The target was a DUF1987 domain-containing protein from Bacteroidota.

Target sequence: MDDLFLKKTFNSPEVEFLADTGELSMAGRSIPEDPGEFYDRLIEWIKDYFVNPANKTVLSIKLEYINSGSSKYLLELLRIMKINHENGKQVHVKWYFEDGDESIQELGQHYEQTVQLPFEHIEYS

Starting nanobody, numbered sequentially along the chain: QVQLQESGGGLVQAGGSLRLSCATSTHIDSGYDMAWFRQAPGKEREFVAVLYGLSGITDYANSVKNRFTISRDNAKNTVYLQMNSLKPEDTAVYYCAATDSMGDRRNPDNYDNWGQGTQVTVSS

The two are predicted to dock like this:
Amino acid sequence: MDDLFLKKTFNSPEVEFLADTGELSMAGRSIPEDPGEFYDRLIEWIKDYFVNPANKTVLSIKLEYINSGSSKYLLELLRIMKINHENGKQVHVKWYFEDGDESIQELGQHYEQTVQLPFEHIEYS
Amino acid sequence: QVQLQESGGGLVQAGGSLRLSCATSTHIDSGYDMAWFRQAPGKEREFVAVLYGLSGITDYANSVKNRFTISRDNAKNTVYLQMNSLKPEDTAVYYCAATDSMGDRRNPDNYDNWGQGTQVTVSS
Repeated sequence: MDDLFLKKTFNSPEVEFLADTGELSMAGRSIPEDPGEFYDRLIEWIKDYFVNPANKTVLSIKLEYINSGSSKYLLELLRIMKINHENGKQVHVKWYFEDGDESIQELGQHYEQTVQLPFEHIEYS
Repeated sequence: QVQLQESGGGLVQAGGSLRLSCATSTHIDSGYDMAWFRQAPGKEREFVAVLYGLSGITDYANSVKNRFTISRDNAKNTVYLQMNSLKPEDTAVYYCAATDSMGDRRNPDNYDNWGQGTQVTVSS
């Protein structure tokens, strides 16, 4: 299956989902006016990817901002990861947060508690 | 507040099938997740199945996986639970639930909208 590349905009993150390696990344700001328009592409890609995934899938998330609509869709992505993890697929999450950003740090902790996936929480400066 | 009404329960022999329906009072937007729970006498309410509204994915308790199917008909504002290969241990009151909050959908405490329940009895 083809890789997914989306360029960063002011309102939406850069996306790089590499099917052969299982390296999935999002970075930037997630405040799109229509979160479904942006996130439906990612959700459908990840559903198709897990039909025949790489040996290990790592989702790396580095967000400066996220609005409430986006946060619900990101949870949906993580739930797809969770269901596949429960079915024996190897899945990990890298959650990046800037030093002092308690809001992003706490969101990552909430996601980890909600989906019960292996998370690594990575502070950067 | 969304009102939920279950129907379709009844008495069935082991190995049989039933389809439960959960009618909603109005169109439920895709931000709502819909679930089925069940409660046998003397036991806690346990998770059966969930349909996530935004993604359309489904998830099931291990005890019902491959036997039960949750689905939705948006035109009818109705969620279904198709129950096949029923066993006596499936005997319970089945509840439909809905929420748009974040949280673990297997935890009944995270749901703020519940139906009144419908009885399913599976005889041996």

All structures and binding effects described here were computed rather than measured.

The first trial was G56D, in the binder's CDR2, and the predicted outcome was a gain of affinity. Neither the glycine nor the aspartate made a steady contact with the target, although the neighbouring binder residue I57 now packed against target K47. Replacing a flexible glycine may have steadied the loop, but that is only an inference. G56D became part of the working design.

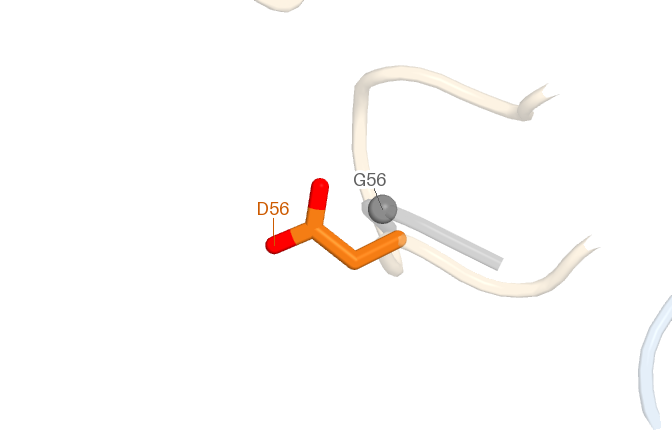
G56D, with no target residue near enough to draw; in all close-ups the old side chain is gray, the new one orange and target residues blue. These views use one predicted model apiece and draw its polar contacts as dashes; the text goes by what most predictions agree on, which may be fewer bonds.

Next came Y52Q, also in CDR2, and the prediction was that it weakened binding severely. The tyrosine had lain against target R79, and with glutamine the complex could no longer be modelled with confidence. An aromatic ring offers an arginine a broad, flat face, which a small flexible amide probably could not replace. Y52 stayed.

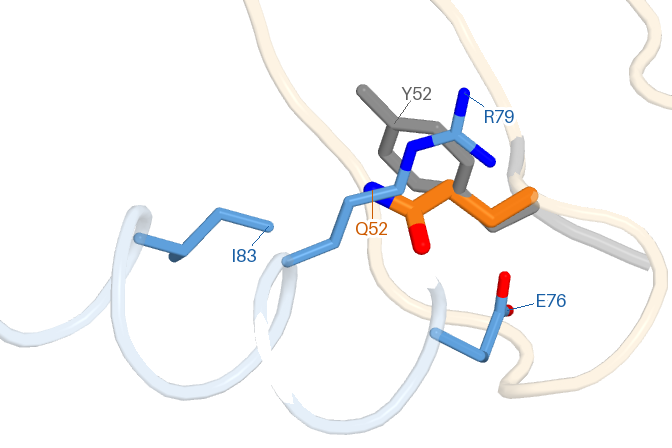
Y52Q laid onto the earlier design's pose, with target E76, R79 and I83.

The binder with G103Q, in CDR3, was expected to bind about as tightly as the working design. Position 103 hydrogen-bonded to target R79 through its backbone, and glutamine preserved that bond. Binder M102 picked up contacts with target S71, K72 and H110, but these brought no clear predicted benefit, and the glycine was kept.

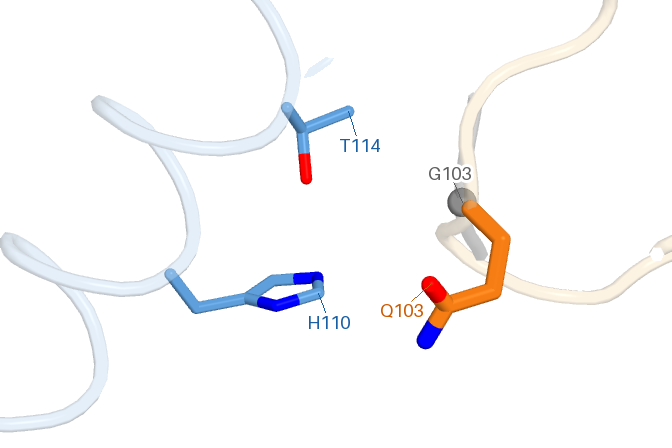
G103Q, with target H110 and T114.

Compared with the working design, the binder carrying M102E in CDR3 showed a gain in predicted affinity. The methionine had packed against target L75 and Y111. Glutamate still touched L75, and traded Y111 for packing and a hydrogen bond with target H110. The site seemed to suit a long side chain with a polar tip, enough to outweigh the loss of packing between binder I57 and target K47 and between binder R105 and target R79. M102E was carried forward.

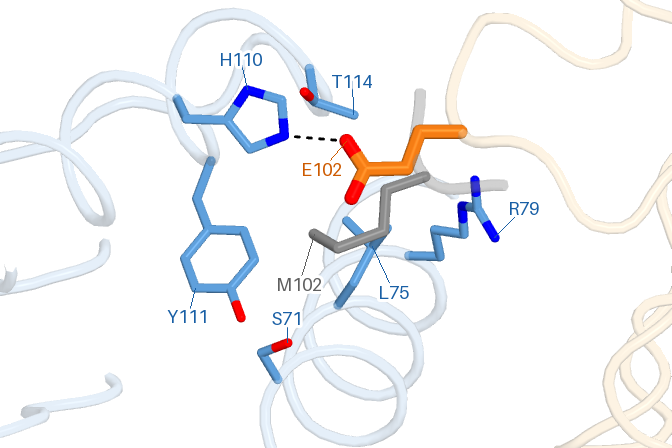
M102E, with target S71, L75, R79, H110, Y111 and T114.

For the L54H variant, in CDR2, predicted affinity fell steeply. The leucine had rested on target K72, Y73 and E76, where a ring and the aliphatic stems of two charged residues can make a greasy patch. Histidine is flatter and more polar, presumably a poor match for that surface, and the variant had no reliable placement on the target. L54 was retained.

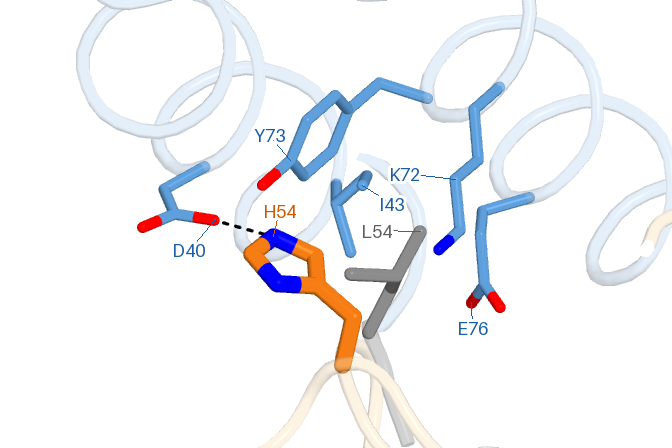
L54H, with target D40, I43, K72, Y73 and E76.

For I57Q, further along the same loop, the expectation was much weaker binding than the working design's. The isoleucine had packed against both I80 and I83 of the target, whereas glutamine reached only I83. A polar amide was probably a poor partner for two exposed hydrophobic side chains, and the edit was dropped.

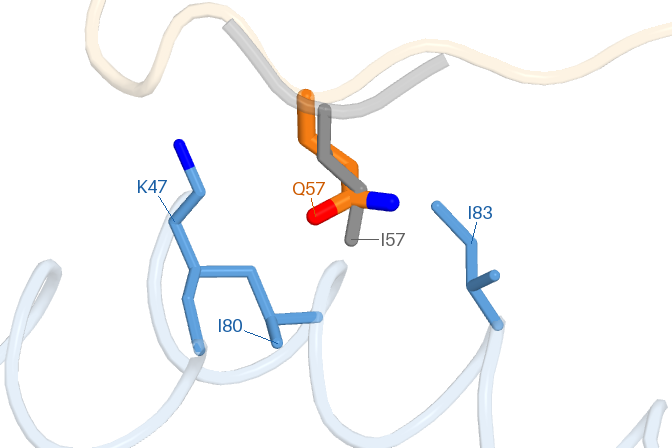
I57Q, with target K47, I80 and I83.

The seventh trial combined S30R and G31M in CDR1 with D104N in CDR3, and the predicted outcome was higher affinity. None of the three original residues had held a steady contact. Now R30 formed a salt bridge with target D40, M31 packed on target K72, and N104 just grazed target T114. Elsewhere, binder I57 regained target K47 and the backbone of binder D100 bonded to K72, while binder L54 lost its packing on that lysine. The new reach of CDR1 was a plausible explanation, but the trial could not divide the credit among the edits. All three entered the working design.

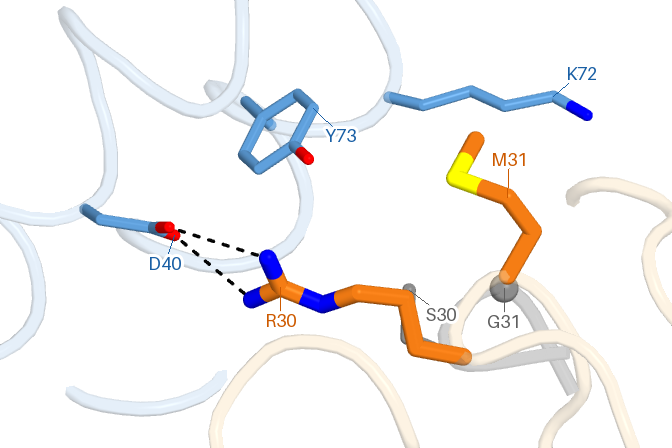
S30R and G31M, with target D40, K72 and Y73.

With D59N, in CDR2, the prediction was that binding weakened. The aspartate had packed on target I83 while sitting close to the like charge of target E86. Asparagine kept the packing and replaced the apparent repulsion with a hydrogen bond to E86. That looked like an improvement, so the contacts did not explain the result. D59 stayed.

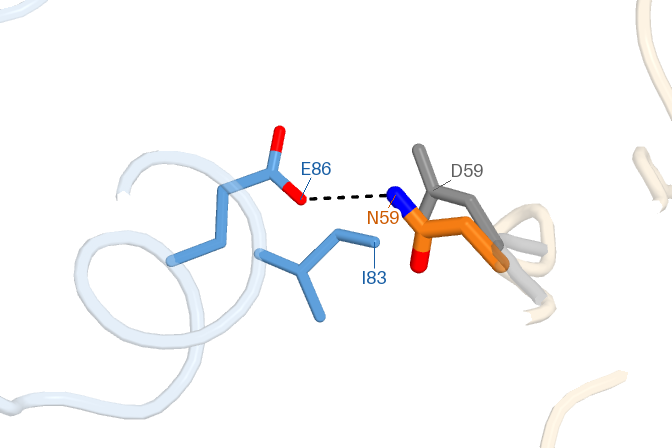
D59N, with target I83 and E86.

The binder with S55Y, in CDR2, was expected to bind far less tightly than the working design. The serine had been closely fitted, with backbone hydrogen bonds to target K47 and E76, a side-chain bond to E76, and packing on E76 and I80. Tyrosine gave up those bonds, instead bonding to target D40 and packing on D40, I43, Y73 and E76. The salt bridge from binder R30 to D40 disappeared, as did the packing of binder I57 on target I83 and of binder E102 on target L75. The large ring apparently made its own contacts at the expense of the wider fit, and the serine was kept.

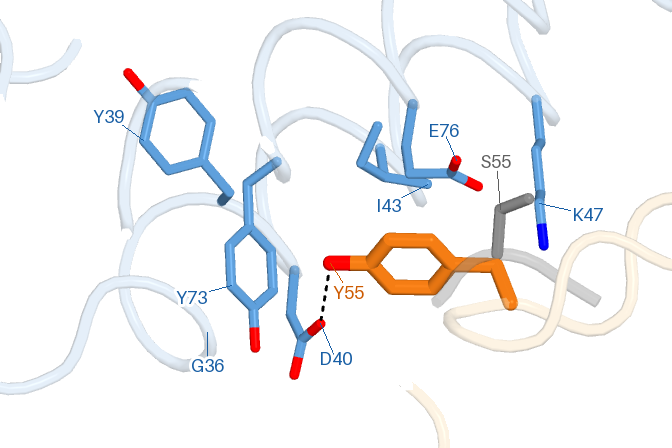
S55Y, with target G36, Y39, D40, I43, K47, Y73 and E76.

Relative to the working design, the binder carrying G103W showed a large loss of predicted affinity. The backbone bond to target R79 survived and the indole packed on target H110, while binder L54 regained target K72 and the backbone of binder E102 bonded to H110. Nothing in these contacts accounted for the loss. Since the flexible glutamine had been tolerated here, a rigid, bulky ring may have been hard to accommodate. G103 remained.

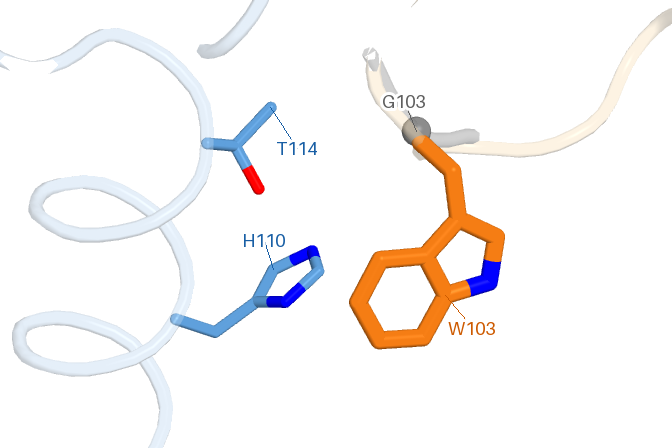
G103W, with target H110 and T114.

For the T58M variant, in CDR2, predicted affinity stayed about level. Threonine and methionine each only brushed target I83, so the longer hydrophobic side chain apparently found nothing more to bury. The working design kept its threonine.

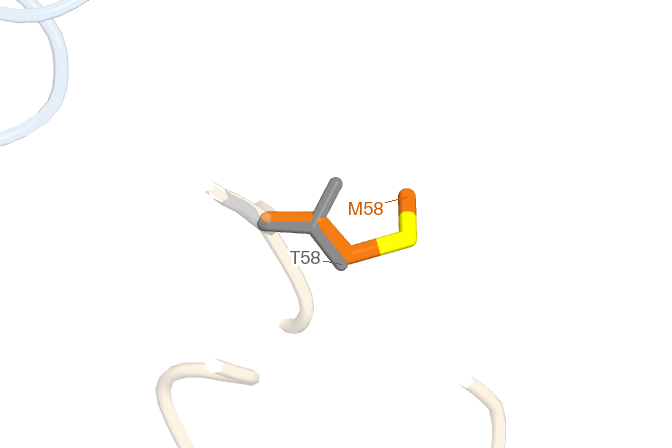
T58M, with no target residue near enough to draw.

For R30F, in CDR1, binding was expected to be much weaker than the working design's. Phenylalanine could not replace the arginine's salt bridge to target D40, and no convincing complex emerged. This suggested that the charge pair mattered, though it did not show how much R30 had contributed when it replaced serine. The arginine stayed.

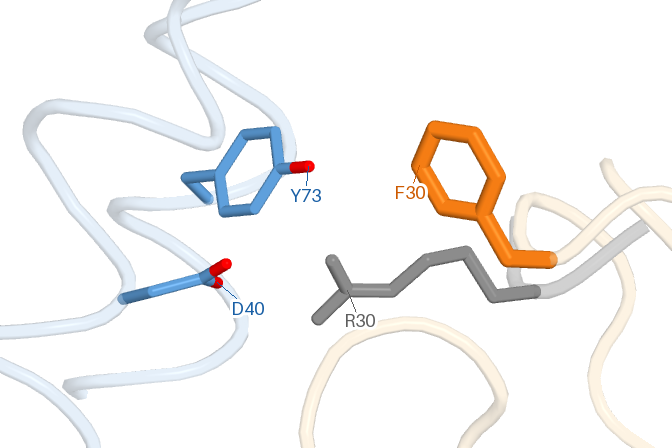
R30F, with target D40 and Y73.

The next trial was D59F, and the predicted outcome was a large loss of affinity. The aspartate's neighbours, target I83 and E86, might have seemed to invite an uncharged hydrophobic residue, yet the variant could not be placed with confidence. The ring may have been too big, although size alone would not explain the earlier loss with asparagine. The edit was discarded.

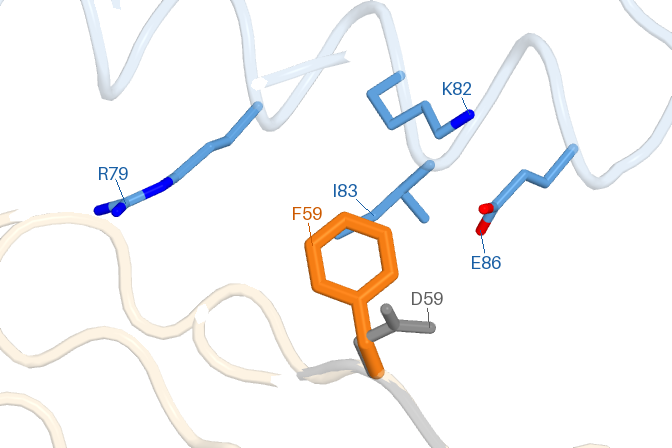
D59F laid onto the earlier design's pose, with target R79, K82, I83 and E86.

With R105M, in CDR3, the prediction was that binding strengthened greatly. The arginine had been packing against target R79, putting two positive charges side by side. Methionine made only glancing contact with R79, so the benefit probably came from removing the repulsion. CDR1 also engaged more fully: binder R30 gained a hydrogen bond to target Y73, and binder M31 gained packing on Y73 and a backbone bond to target K72. R105M joined the working design.

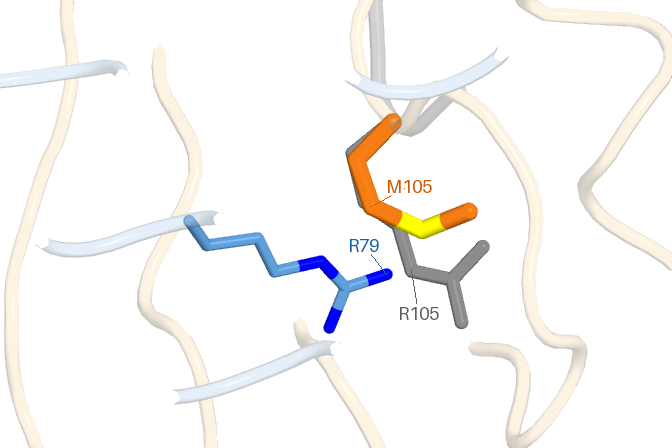
R105M, with target R79.

The binder with E102T was expected to bind less tightly than the working design. By this stage the glutamate was hydrogen-bonded to target S71, packed on S71, K72 and L75, and bonded through its backbone to target H110. Threonine kept the L75 packing and made a hydrogen bond to H110, but lost S71 and K72, probably because it was too short. E102 was retained.

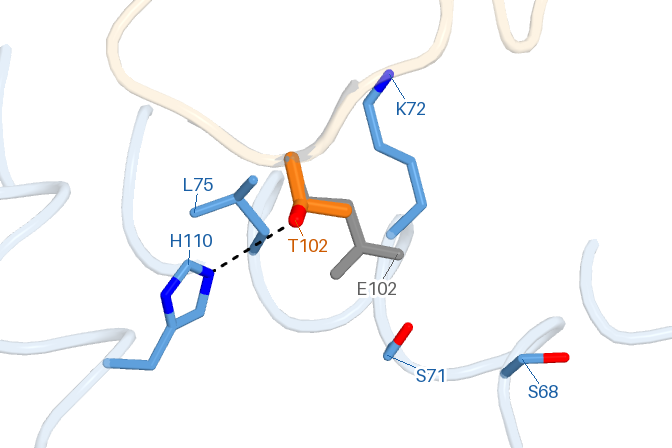
E102T, with target S68, S71, K72, L75 and H110.

Compared with the working design, the binder carrying E102P showed a loss of predicted affinity. Of the glutamate's contacts, only a faint touch on target L75 remained, and binder R30 lost its bond to target Y73. Proline has neither reach nor a polar tip, and the results with methionine and threonine suggested that this site favored both together. The glutamate stayed.

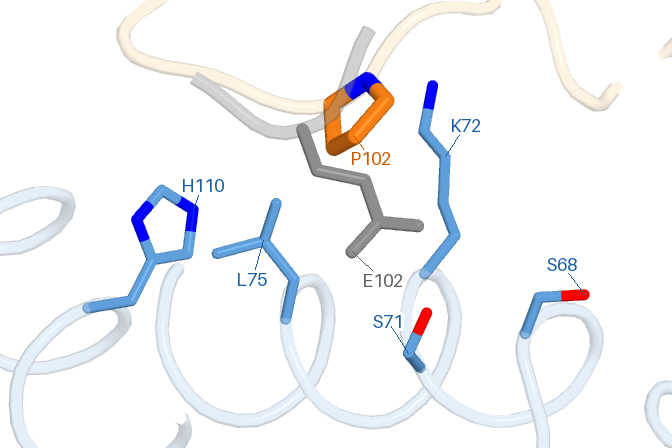
E102P, with target S68, S71, K72, L75 and H110.

For the G103P variant, predicted affinity fell sharply. Proline kept the backbone bond to target R79 and added packing on target T114, but in CDR1, R30 and M31 both lost target Y73, and M31 lost its backbone bond to target K72. A constrained CDR3 may have shifted how the whole binder sat. Taken with glutamine and tryptophan, this suggested that position 103 tolerated a flexible side chain but not a rigid ring. The edit was not kept.

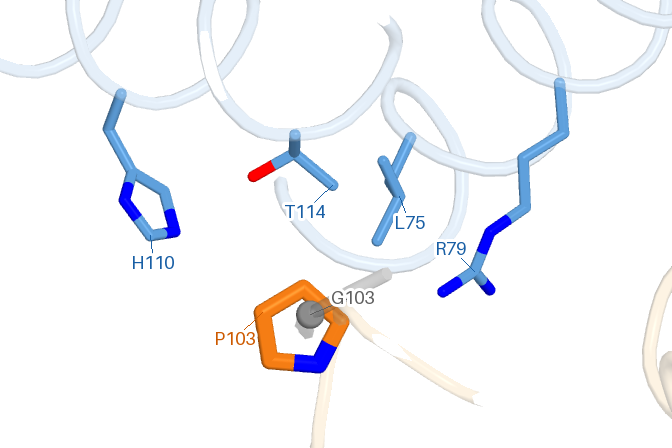
G103P, with target L75, R79, H110 and T114.

For D59R, the expectation was far weaker binding than the working design's. In principle arginine could have paired with target E86, which the aspartate had sat beside while packing on I83, but the variant had no dependable bound arrangement. All three replacements here had removed the negative charge and fared worse, the bulky ones most of all. The aspartate may have suited the nearby target R79 and K82, though no such contact was seen. D59 remained.

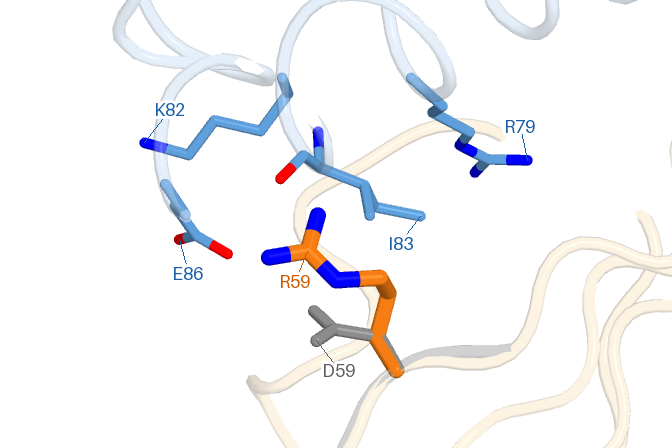
D59R laid onto the earlier design's pose, with target R79, K82, I83 and E86.

The best design overall carried S30R, G31M, G56D, M102E, D104N and R105M. Its interface was modelled with confidence, and it was predicted to bind far better than the starting nanobody.

Final sequence: QVQLQESGGGLVQAGGSLRLSCATSTHIDRMYDMAWFRQAPGKEREFVAVLYGLSDITDYANSVKNRFTISRDNAKNTVYLQMNSLKPEDTAVYYCAATDSEGNMRNPDNYDNWGQGTQVTVSS

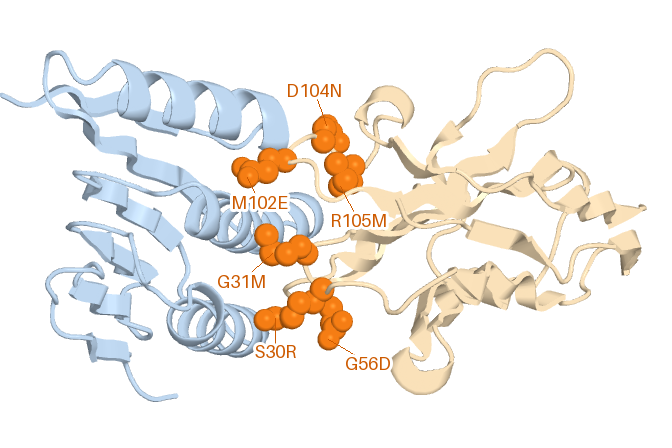
The whole final complex, with the target pale blue, the binder pale orange and the side chains that differ from the start as orange spheres.

On this helical face of the target, the predictions favored a closely fitted CDR2: an aromatic at binder position 52 against target R79, aliphatic residues at 54 and 57 over target Y73 and the I80 and I83 pair, and a small serine at 55 bonding to target K47 and E76. In CDR1 they favored arginine at 30 for target D40, accompanied by methionine at 31 on target K72 and Y73. In CDR3 they favored a long side chain with a polar tip at 102, reaching target S71 and L75, and an uncharged residue at 105. Binder D33 paired with target K72 and R79, and binder R106 with target E86, though neither was varied. Aspartate was preferred at 56 and 59 for reasons the contacts left unclear.

The predictions disfavored polar replacements at 54 and 57, bulk at 55 or 59, rigid rings at 103, and a positive charge at 105 beside target R79. New contacts alone were a poor guide, since several variants gained them and still lost predicted affinity.